# Designing a nanobody against a DUF3969 family protein

An arginine sits amid the acidic side chains of a mostly helical site on the target, a DUF3969 family protein from Erysipelotrichia. The binder facing it is a 120-residue nanobody. Every structure here is computed and every statement about binding is inferred from those structures, with nothing measured.

Target sequence: MVIPKQFEGLQDLEAMLLTSILGTFVALSEDLISFRQAESYWLSDLTADLFEEMNLSEEIVNILHEGIRLKELIEFGNIYYDAIDKLIHDCKSLIANYYTEYQQEEESTFSSLLN

Starting nanobody: QVKLQQSGGGLVQPGGSLRLSCAASESIESFYGGGWYRQAPGNQRELVATIFSWGFELYADSVKGRFTISRDNAKNTVYLQMNNLEPGDTAVYYCNLYRYERGRGSEDYWGQGTQVTVSS

The predicted pose of the binder on its target:
């Protein structure tokens, strides 16, 4: 019998981190913050090393690495903004998948308990 | 040390096509992505095309619809297919692969450059 915990610390943490990182990408895309400010928030090598040490999922670590890469794209106009838009989409997809999987696990666990 | 070997450049007439190749000395699956840059004499380097996560292609507006970046994992090679070439595409083209190393940050590797000349 599988008894998933709805609020496993790691899954809830990943959702919160993704939401915060999404906000940073949106702020970058709207020119509300500089890339230096995004670095001070999330998009730094120090943050990437921390995420790997915490054993966060490969998907969020990859989003972070590609976010850090944005620094190299700043001077190339449309490529920079298109890259940010891609990362926004990826963050949204992962956040949505988290809640879809959570709902399916809740329903399966409830069904198992009723047997 | 990763080595990137470029090939496929040369002289071509306007409207023609060329395919640039960039062969890596190790598996390209160990990298997060790659790209193609170009530099004409007297100009700053320009990013032409890049692949994020080996699945999302981004292009400079000046080449959209004419250039296609792709990869072949079995051959450890990244390609730039250049169609409908214009004199303004004349430049030295450089390939790049990048990856992240824990504790060392981003590492970039560069090919030696390939001349592309578009002239009547």
């Amino acid at each position: 019998m599988v008894i998933p915990k709805q609020f496993e610390g790691l899954q809830d943490l990943e959702a919160m981190l993704l939401t915060s990182i999404l906000g940073t990408f949106v702020a970058l895309s709207e020119d509300l913050i500089s890339f230096r400010q995004a670095e001070s928030y999330w998009l730094s090598d120090l943050t990437a090393d921390l995420f790997e040490e915490m054993n966060l999922s490969e998907e969020i670590v990859n989003i972070l690495h590609e976010g850090i890469r944005l620094k190299e794209l700043i001077e190339f106009g449309n490529i920079y903004y298109d890259a940010i838009d891609k990362l926004i989409h990826d963050c949204k997809s992962l956040i949505a998948n988290y809640y879809t999987e959570y709902q399916q696990e809740e329903e399966s666990t409830f069904s198992s308990l009723l047997n | 040390q990763v080595k990137l070997q470029q090939s496929g450049g040369g002289l071509v007439q306007p409207g023609g096509s060329l395919r640039l190749s960039c062969a890596a000395s190790e598996s390209i699956e160990s990298f997060y992505g790659g790209g193609w840059y170009r530099q004409a004499p007297g100009n700053q380097r320009e990013l032409v095309a890049t692949i994020f996560s080996w699945g999302f292609e981004l292009y400079a507006d000046s080449v959209k619809g004419r250039f296609t970046i792709s990869r072949d994992n079995a051959k450890n090679t990244v390609y730039l297919q250049m169609n409908n070439l214009e004199p303004g595409d004349t430049a030295v083209y450089y390939c790049n692969l990048y990856r992240y190393e824990r504790g060392r940050g981003s590492e970039d590797y560069w090919g030696q450059g390939t001349q592309v000349t578009v002239s009547s």

Numbering runs sequentially along each chain and follows no antibody scheme. The arginine is target R69, initially contacted by N96, Y98 and D108 of the nanobody's CDR3 loop. CDR3 also reaches the target's acidic stretch from D45 to E53, while CDR2 and the framework cover target L73, F76, I79 and A83.

All mutations are in the nanobody. Each trial is compared with the baseline, the best design up to that point.

## 1. F52I

What happens when isoleucine replaces F52 in CDR2?

Prediction: The variant is expected to bind about as well, and the baseline stays. The phenylalanine rests against target E66, L73 and A83, whereas isoleucine keeps only E66. A smaller hydrophobic side chain appears tolerable here.

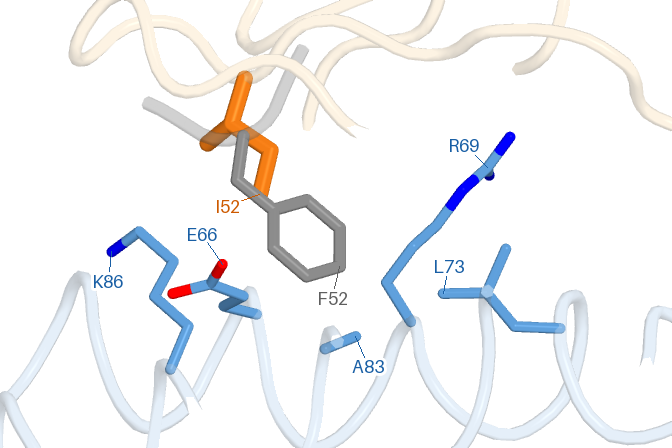
F52I near target E66, L73 and A83, with the old side chain in gray, the new one in orange and target residues in blue. Only one of the repeated predictions is pictured each time, with dashes for its possible hydrogen bonds; the text counts only contacts that most of the models share.

## 2. Y32L/N96E/Y98A

How does the design respond to Y32L in CDR1 with N96E/Y98A in CDR3?

Prediction: A much weaker binder is expected, with no reliable pose. In the baseline, Y32 hydrogen-bonds to target H65, N96 to target R69 and Y98 to target E66. Removing both tyrosines and changing the asparagine may disrupt this polar network, but no mutation can be singled out.

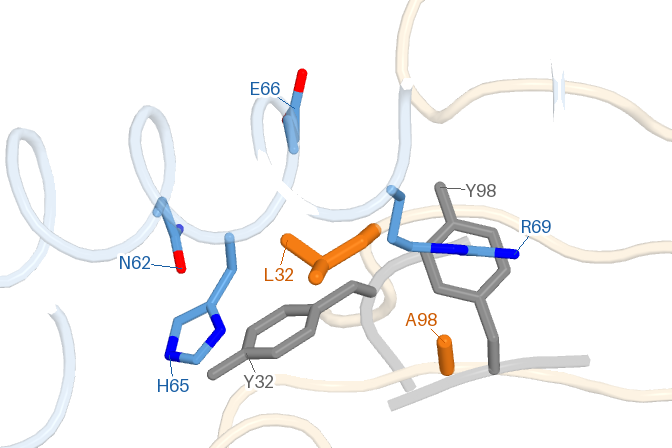
Y32L and Y98A near target H65, E66 and R69.

## 3. S106G

What follows from changing S106 in CDR3 to glycine?

Prediction: This is expected to be a far weaker binder, and the model cannot place it with confidence. The serine only grazes target R69, so contacts do not explain the loss. Glycine may make the loop too flexible.

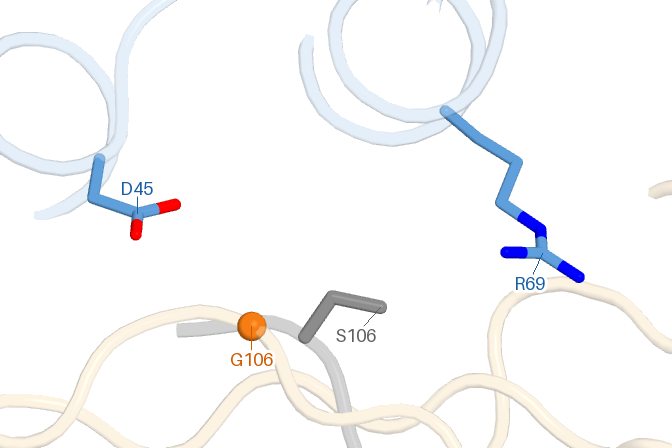
S106G near target D45 and R69.

## 4. Y59T

How does threonine fare in place of Y59 in CDR2?

Prediction: The variant is expected to be a weaker binder. The backbone hydrogen bond to target N78 survives, but nanobody K64 and R102 lose their salt bridges to target D82 and E53, respectively. The tyrosine may help position the nanobody indirectly.

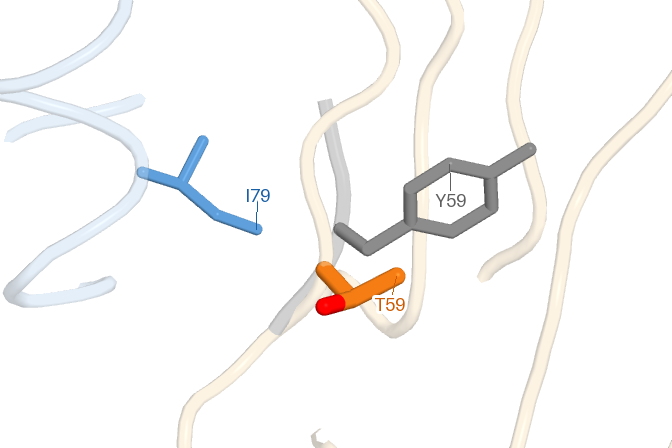
Y59T near target I79.

## 5. L58W

What does tryptophan do at CDR2 position 58?

Prediction: It is expected to make a much weaker binder, for which no dependable pose emerges. The leucine nestles against target I79, D82 and A83, where the broad tryptophan ring probably lacks room.

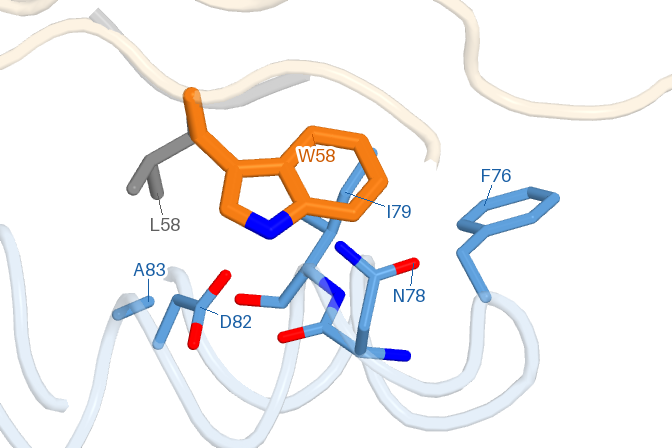
L58W laid onto the earlier design's pose, near target I79, D82 and A83.

## 6. Y59V/Y98M/R102Y

What comes of pairing Y59V in CDR2 with Y98M/R102Y in CDR3?

Prediction: The result is expected to be a far weaker binder, with its placement uncertain. Methionine cannot reproduce the hydrogen bond from Y98 to target E66, nor tyrosine the salt bridge from R102 to target E53. Valine also replaces Y59, whose backbone bonds to target N78. Their separate effects are unknown.

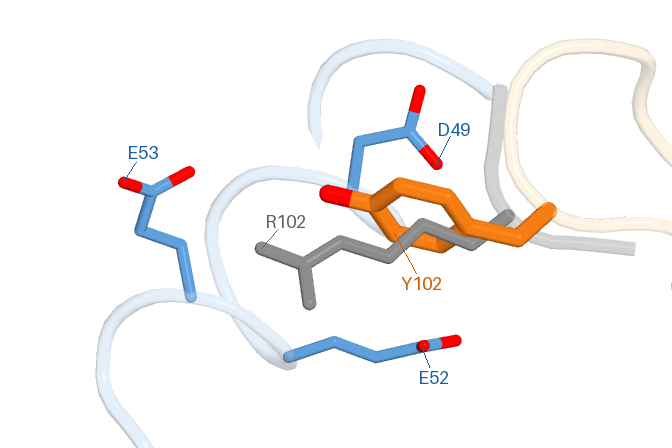
R102Y laid onto the earlier design's pose, near target D49, E52 and E53.

## 7. S53G/Y100W/R102L

What is the effect of S53G in CDR2 with Y100W/R102L in CDR3?

Prediction: This design is expected to be a stronger binder and becomes the baseline. W100 keeps the tyrosine's contacts with target D45, A48 and H65, reaches I68, and hydrogen-bonds to D49 and H65. L102 gives up the salt bridge to target E53 and lies against D49. G53 loses the serine's hydrogen bonds to target E66.

Elsewhere, nanobody F52 gains contact with target R69, while Y32, D61 and K64 shed polar links to target H65, N78 and D82, respectively. The larger ring at position 100 plausibly outweighs the losses, though this trial cannot assign credit.

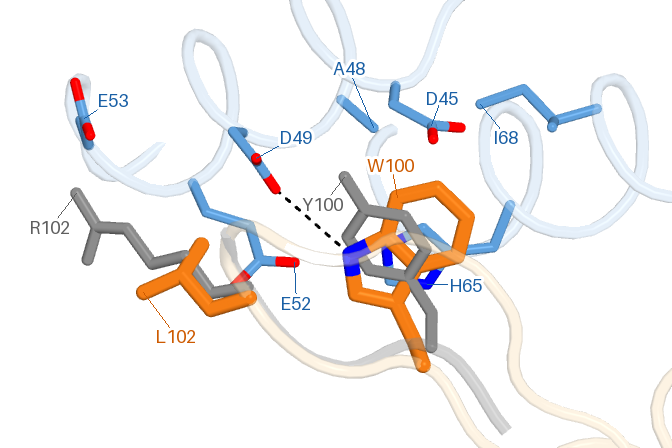
Y100W and R102L near target D45, A48, D49, E53, H65 and I68.

## 8. Y59R

How does arginine fare in place of Y59 in CDR2?

Prediction: A weaker binder is expected, so the baseline stands. Like threonine, arginine keeps the backbone hydrogen bond to target N78. The contacts offer no explanation, though the tyrosine may support the nanobody's own structure.

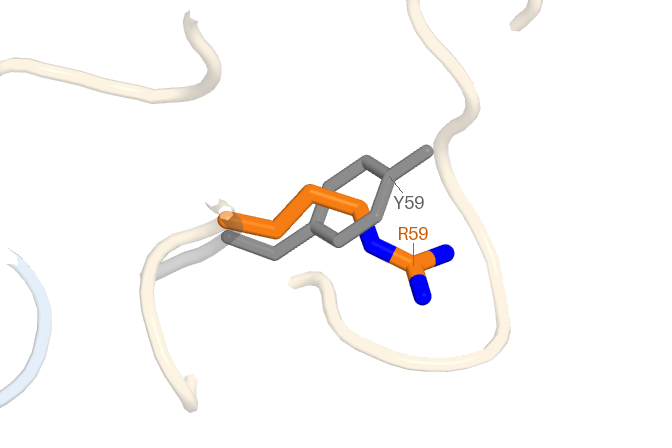
Y59R, with no target residue close enough to be drawn.

## 9. G53P

What happens when G53 in CDR2 becomes proline?

Prediction: The variant is expected to be a much weaker binder. Proline presses against target E66, which glycine only brushes, and several polar links return elsewhere. However, neighbouring F52 loses target R69, L73 and L87. The rigid proline may bend CDR2 out of shape.

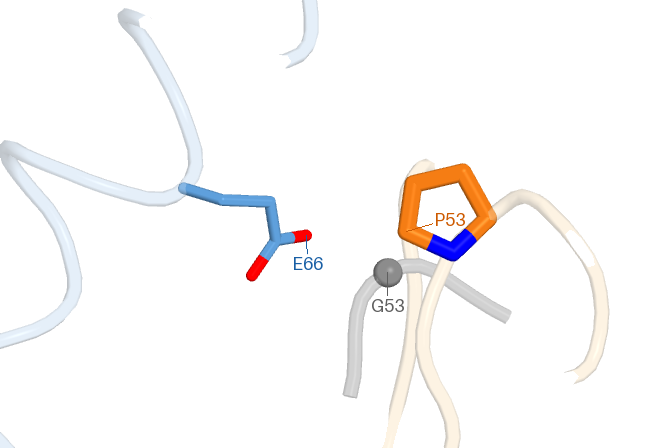
G53P beside target E66.

## 10. F56H/Y98L/R104Y

How do F56H in CDR2 and Y98L/R104Y in CDR3 act together?

Prediction: They are expected to give a weaker binder. H56 keeps contact with target K86 and adds a hydrogen bond to D90. L98 still meets target R69, while Y104 makes no steady contact where arginine skimmed target D45. Nanobody N96 loses its hydrogen bond to R69 and F52 leaves K86, which may outweigh the new bonds.

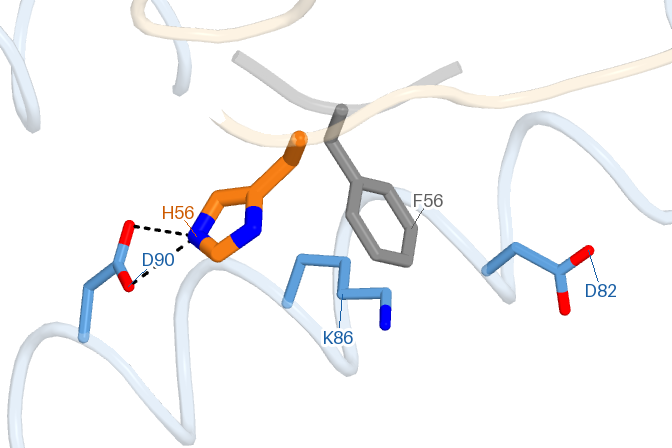
F56H near target D82, K86 and D90.

## 11. Y98D

What does aspartate do at CDR3 position 98, opposite target R69?

Prediction: It is expected to produce a far weaker binder. D98 forms a salt bridge with R69, where the tyrosine lay against it, but also comes close to the like-charged target E72. Nanobody N96 and D108 both lose their bonds to R69. The new pairing seems to displace existing ones while adding repulsion.

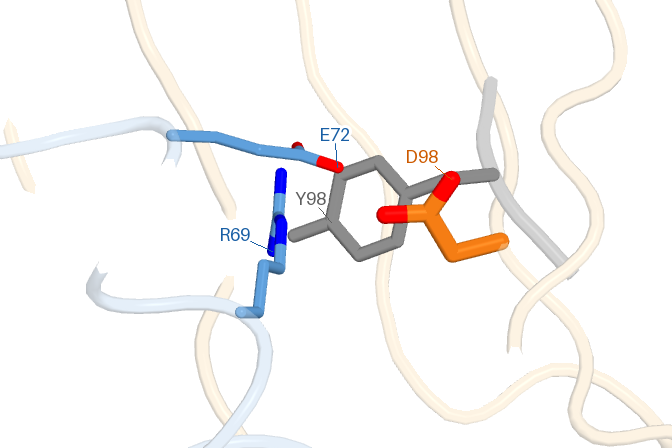
Y98D near target R69 and E72.

## 12. F52R/W100G/D108N

What follows from F52R in CDR2 with W100G/D108N in CDR3?

Prediction: A much weaker binder is expected, and no trustworthy pose is found. Arginine puts a charge where F52 now spans target E66, R69, L73, A83, K86 and L87. Glycine removes the ring lying between target A48 and H65, and asparagine cannot keep D108's salt bridge to target R69. Any of these could contribute.

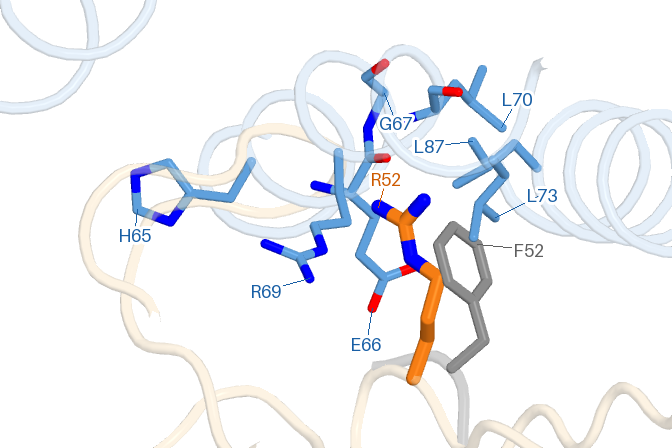
F52R laid onto the earlier design's pose, near target E66, R69, L73 and L87.

## 13. Y32F/F52N/R104P

How does the design respond to Y32F, F52N and R104P, one in each CDR?

Prediction: It is expected to be a far weaker binder, again without a settled pose. F32 lacks the hydroxyl that bonds to the backbone of target H65, and N52 is small and polar for a partly hydrophobic patch. R104 only skims target D45, but proline could reshape CDR3. The causes cannot be separated.

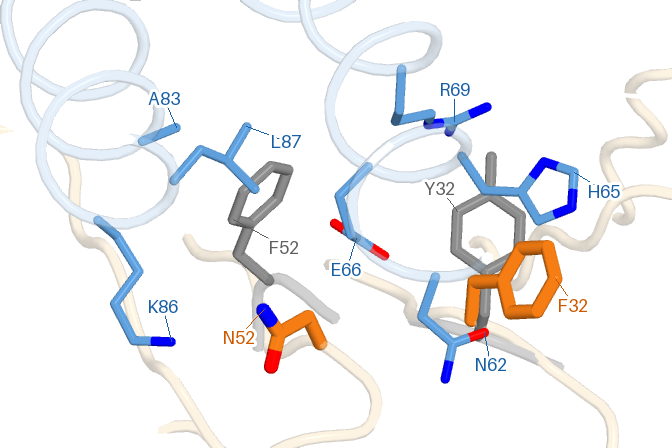
F52N and Y32F near target H65, E66, R69, A83 and L87.

## 14. Y32S/L58P/Y98K

What comes of Y32S in CDR1, L58P in CDR2 and Y98K in CDR3?

Prediction: This combination is expected to be a weaker binder. S32 gives up target H65 and E66, and P58 only grazes target I79 and D82, losing A83. K98 stays against target R69 and forms a salt bridge with E72, but nanobody N96 and D108 lose their bonds to R69. Looser packing and a disturbed arginine may both matter.

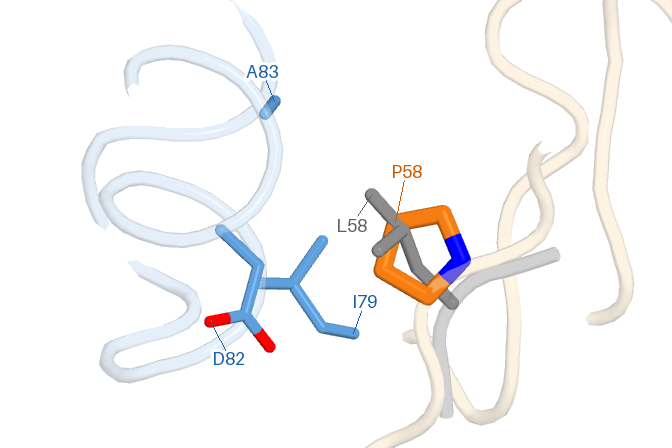
L58P near target I79, D82 and A83.

## 15. W100H

How does histidine compare with tryptophan at CDR3 position 100?

Prediction: The histidine variant is expected to be a weaker binder. It still touches target D45, A48 and H65 and hydrogen-bonds to D49, but loses I68 and the hydrogen bond to H65. New hydrogen bonds elsewhere apparently do not compensate, suggesting that the larger ring suits this surface.

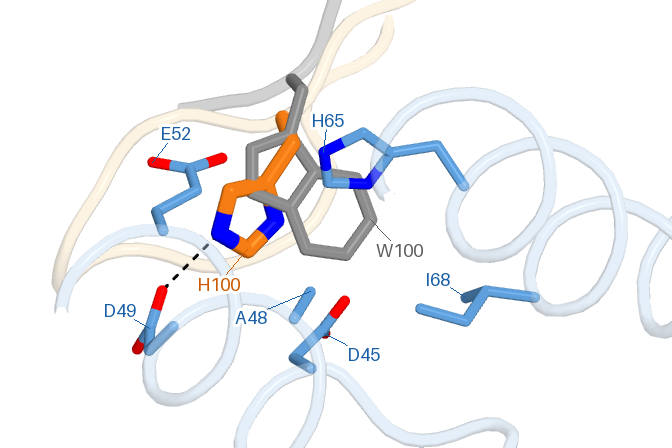
W100H near target D45, A48, D49, H65 and I68.

## 16. Y32N

What happens when asparagine replaces Y32 in CDR1?

Prediction: Binding is expected to be about the same, and the baseline is kept. N32 loses target H65 and only brushes E66, and nanobody W100 loses its hydrogen bond to target D49. Meanwhile, nanobody Y98 bonds to target E66 and L102 meets target E52, which may make up the difference.

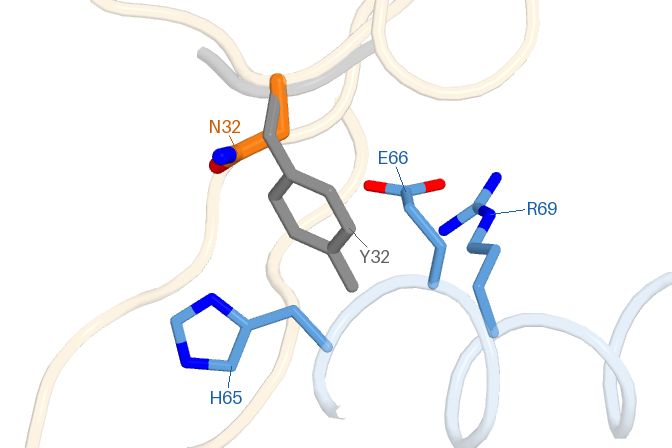
Y32N near target H65, E66 and R69.

## 17. F56S

What is the effect of serine in place of F56 in CDR2?

Prediction: The variant is expected to be a stronger binder and becomes the baseline. Serine still touches target K86, and nanobody D61 regains its backbone hydrogen bond to target N78. A small polar side chain may suit this charged edge better than phenylalanine, although the contacts explain the gain only partly.

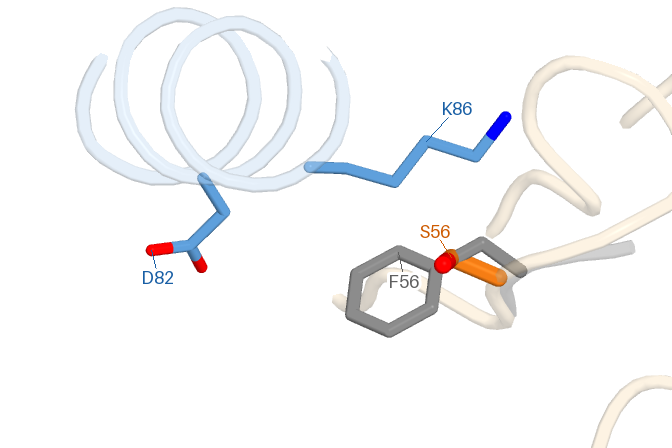
F56S near target D82 and K86.

## The final design

The best design carries S53G/F56S/Y100W/R102L, from trials 7 and 17. It is expected to be a much stronger binder than the starting nanobody, and its interface is modelled with confidence.

Final nanobody: QVKLQQSGGGLVQPGGSLRLSCAASESIESFYGGGWYRQAPGNQRELVATIFGWGSELYADSVKGRFTISRDNAKNTVYLQMNNLEPGDTAVYYCNLYRWELGRGSEDYWGQGTQVTVSS

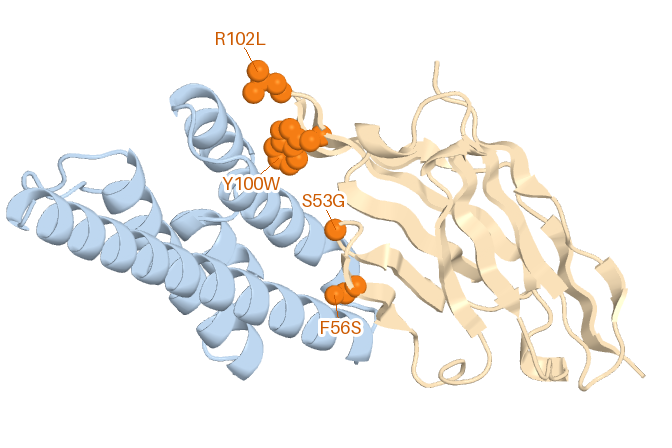
The final complex, with the target in pale blue, the nanobody in pale orange and side chains that differ from the start as orange spheres.

## What does this target want from a binder?

The predictions favor a large aromatic side chain at nanobody position 100, where tryptophan reaches target I68 and hydrogen-bonds to D49 and H65. Around target R69, they favor keeping nanobody N96, Y98 and D108 together. Every design that replaces Y98 is expected to bind more weakly, though only aspartate is tried alone.

In CDR2, they favor a hydrophobic residue at 52, leucine at 58 against target I79 and A83, and a small polar serine at 56 beside target K86. In the final model, framework Y37 and L47 cover target F76, while D61 and K64 bond to target N78 and D82. Position 32 appears more forgiving, accepting asparagine as well as tyrosine.

The predictions argue against tryptophan at 58, proline at 53, glycine at 106 and replacing Y59, even though the last two positions offer the target little side-chain contact. They also give no support to adding a salt bridge at the cost of the existing bonds around target R69.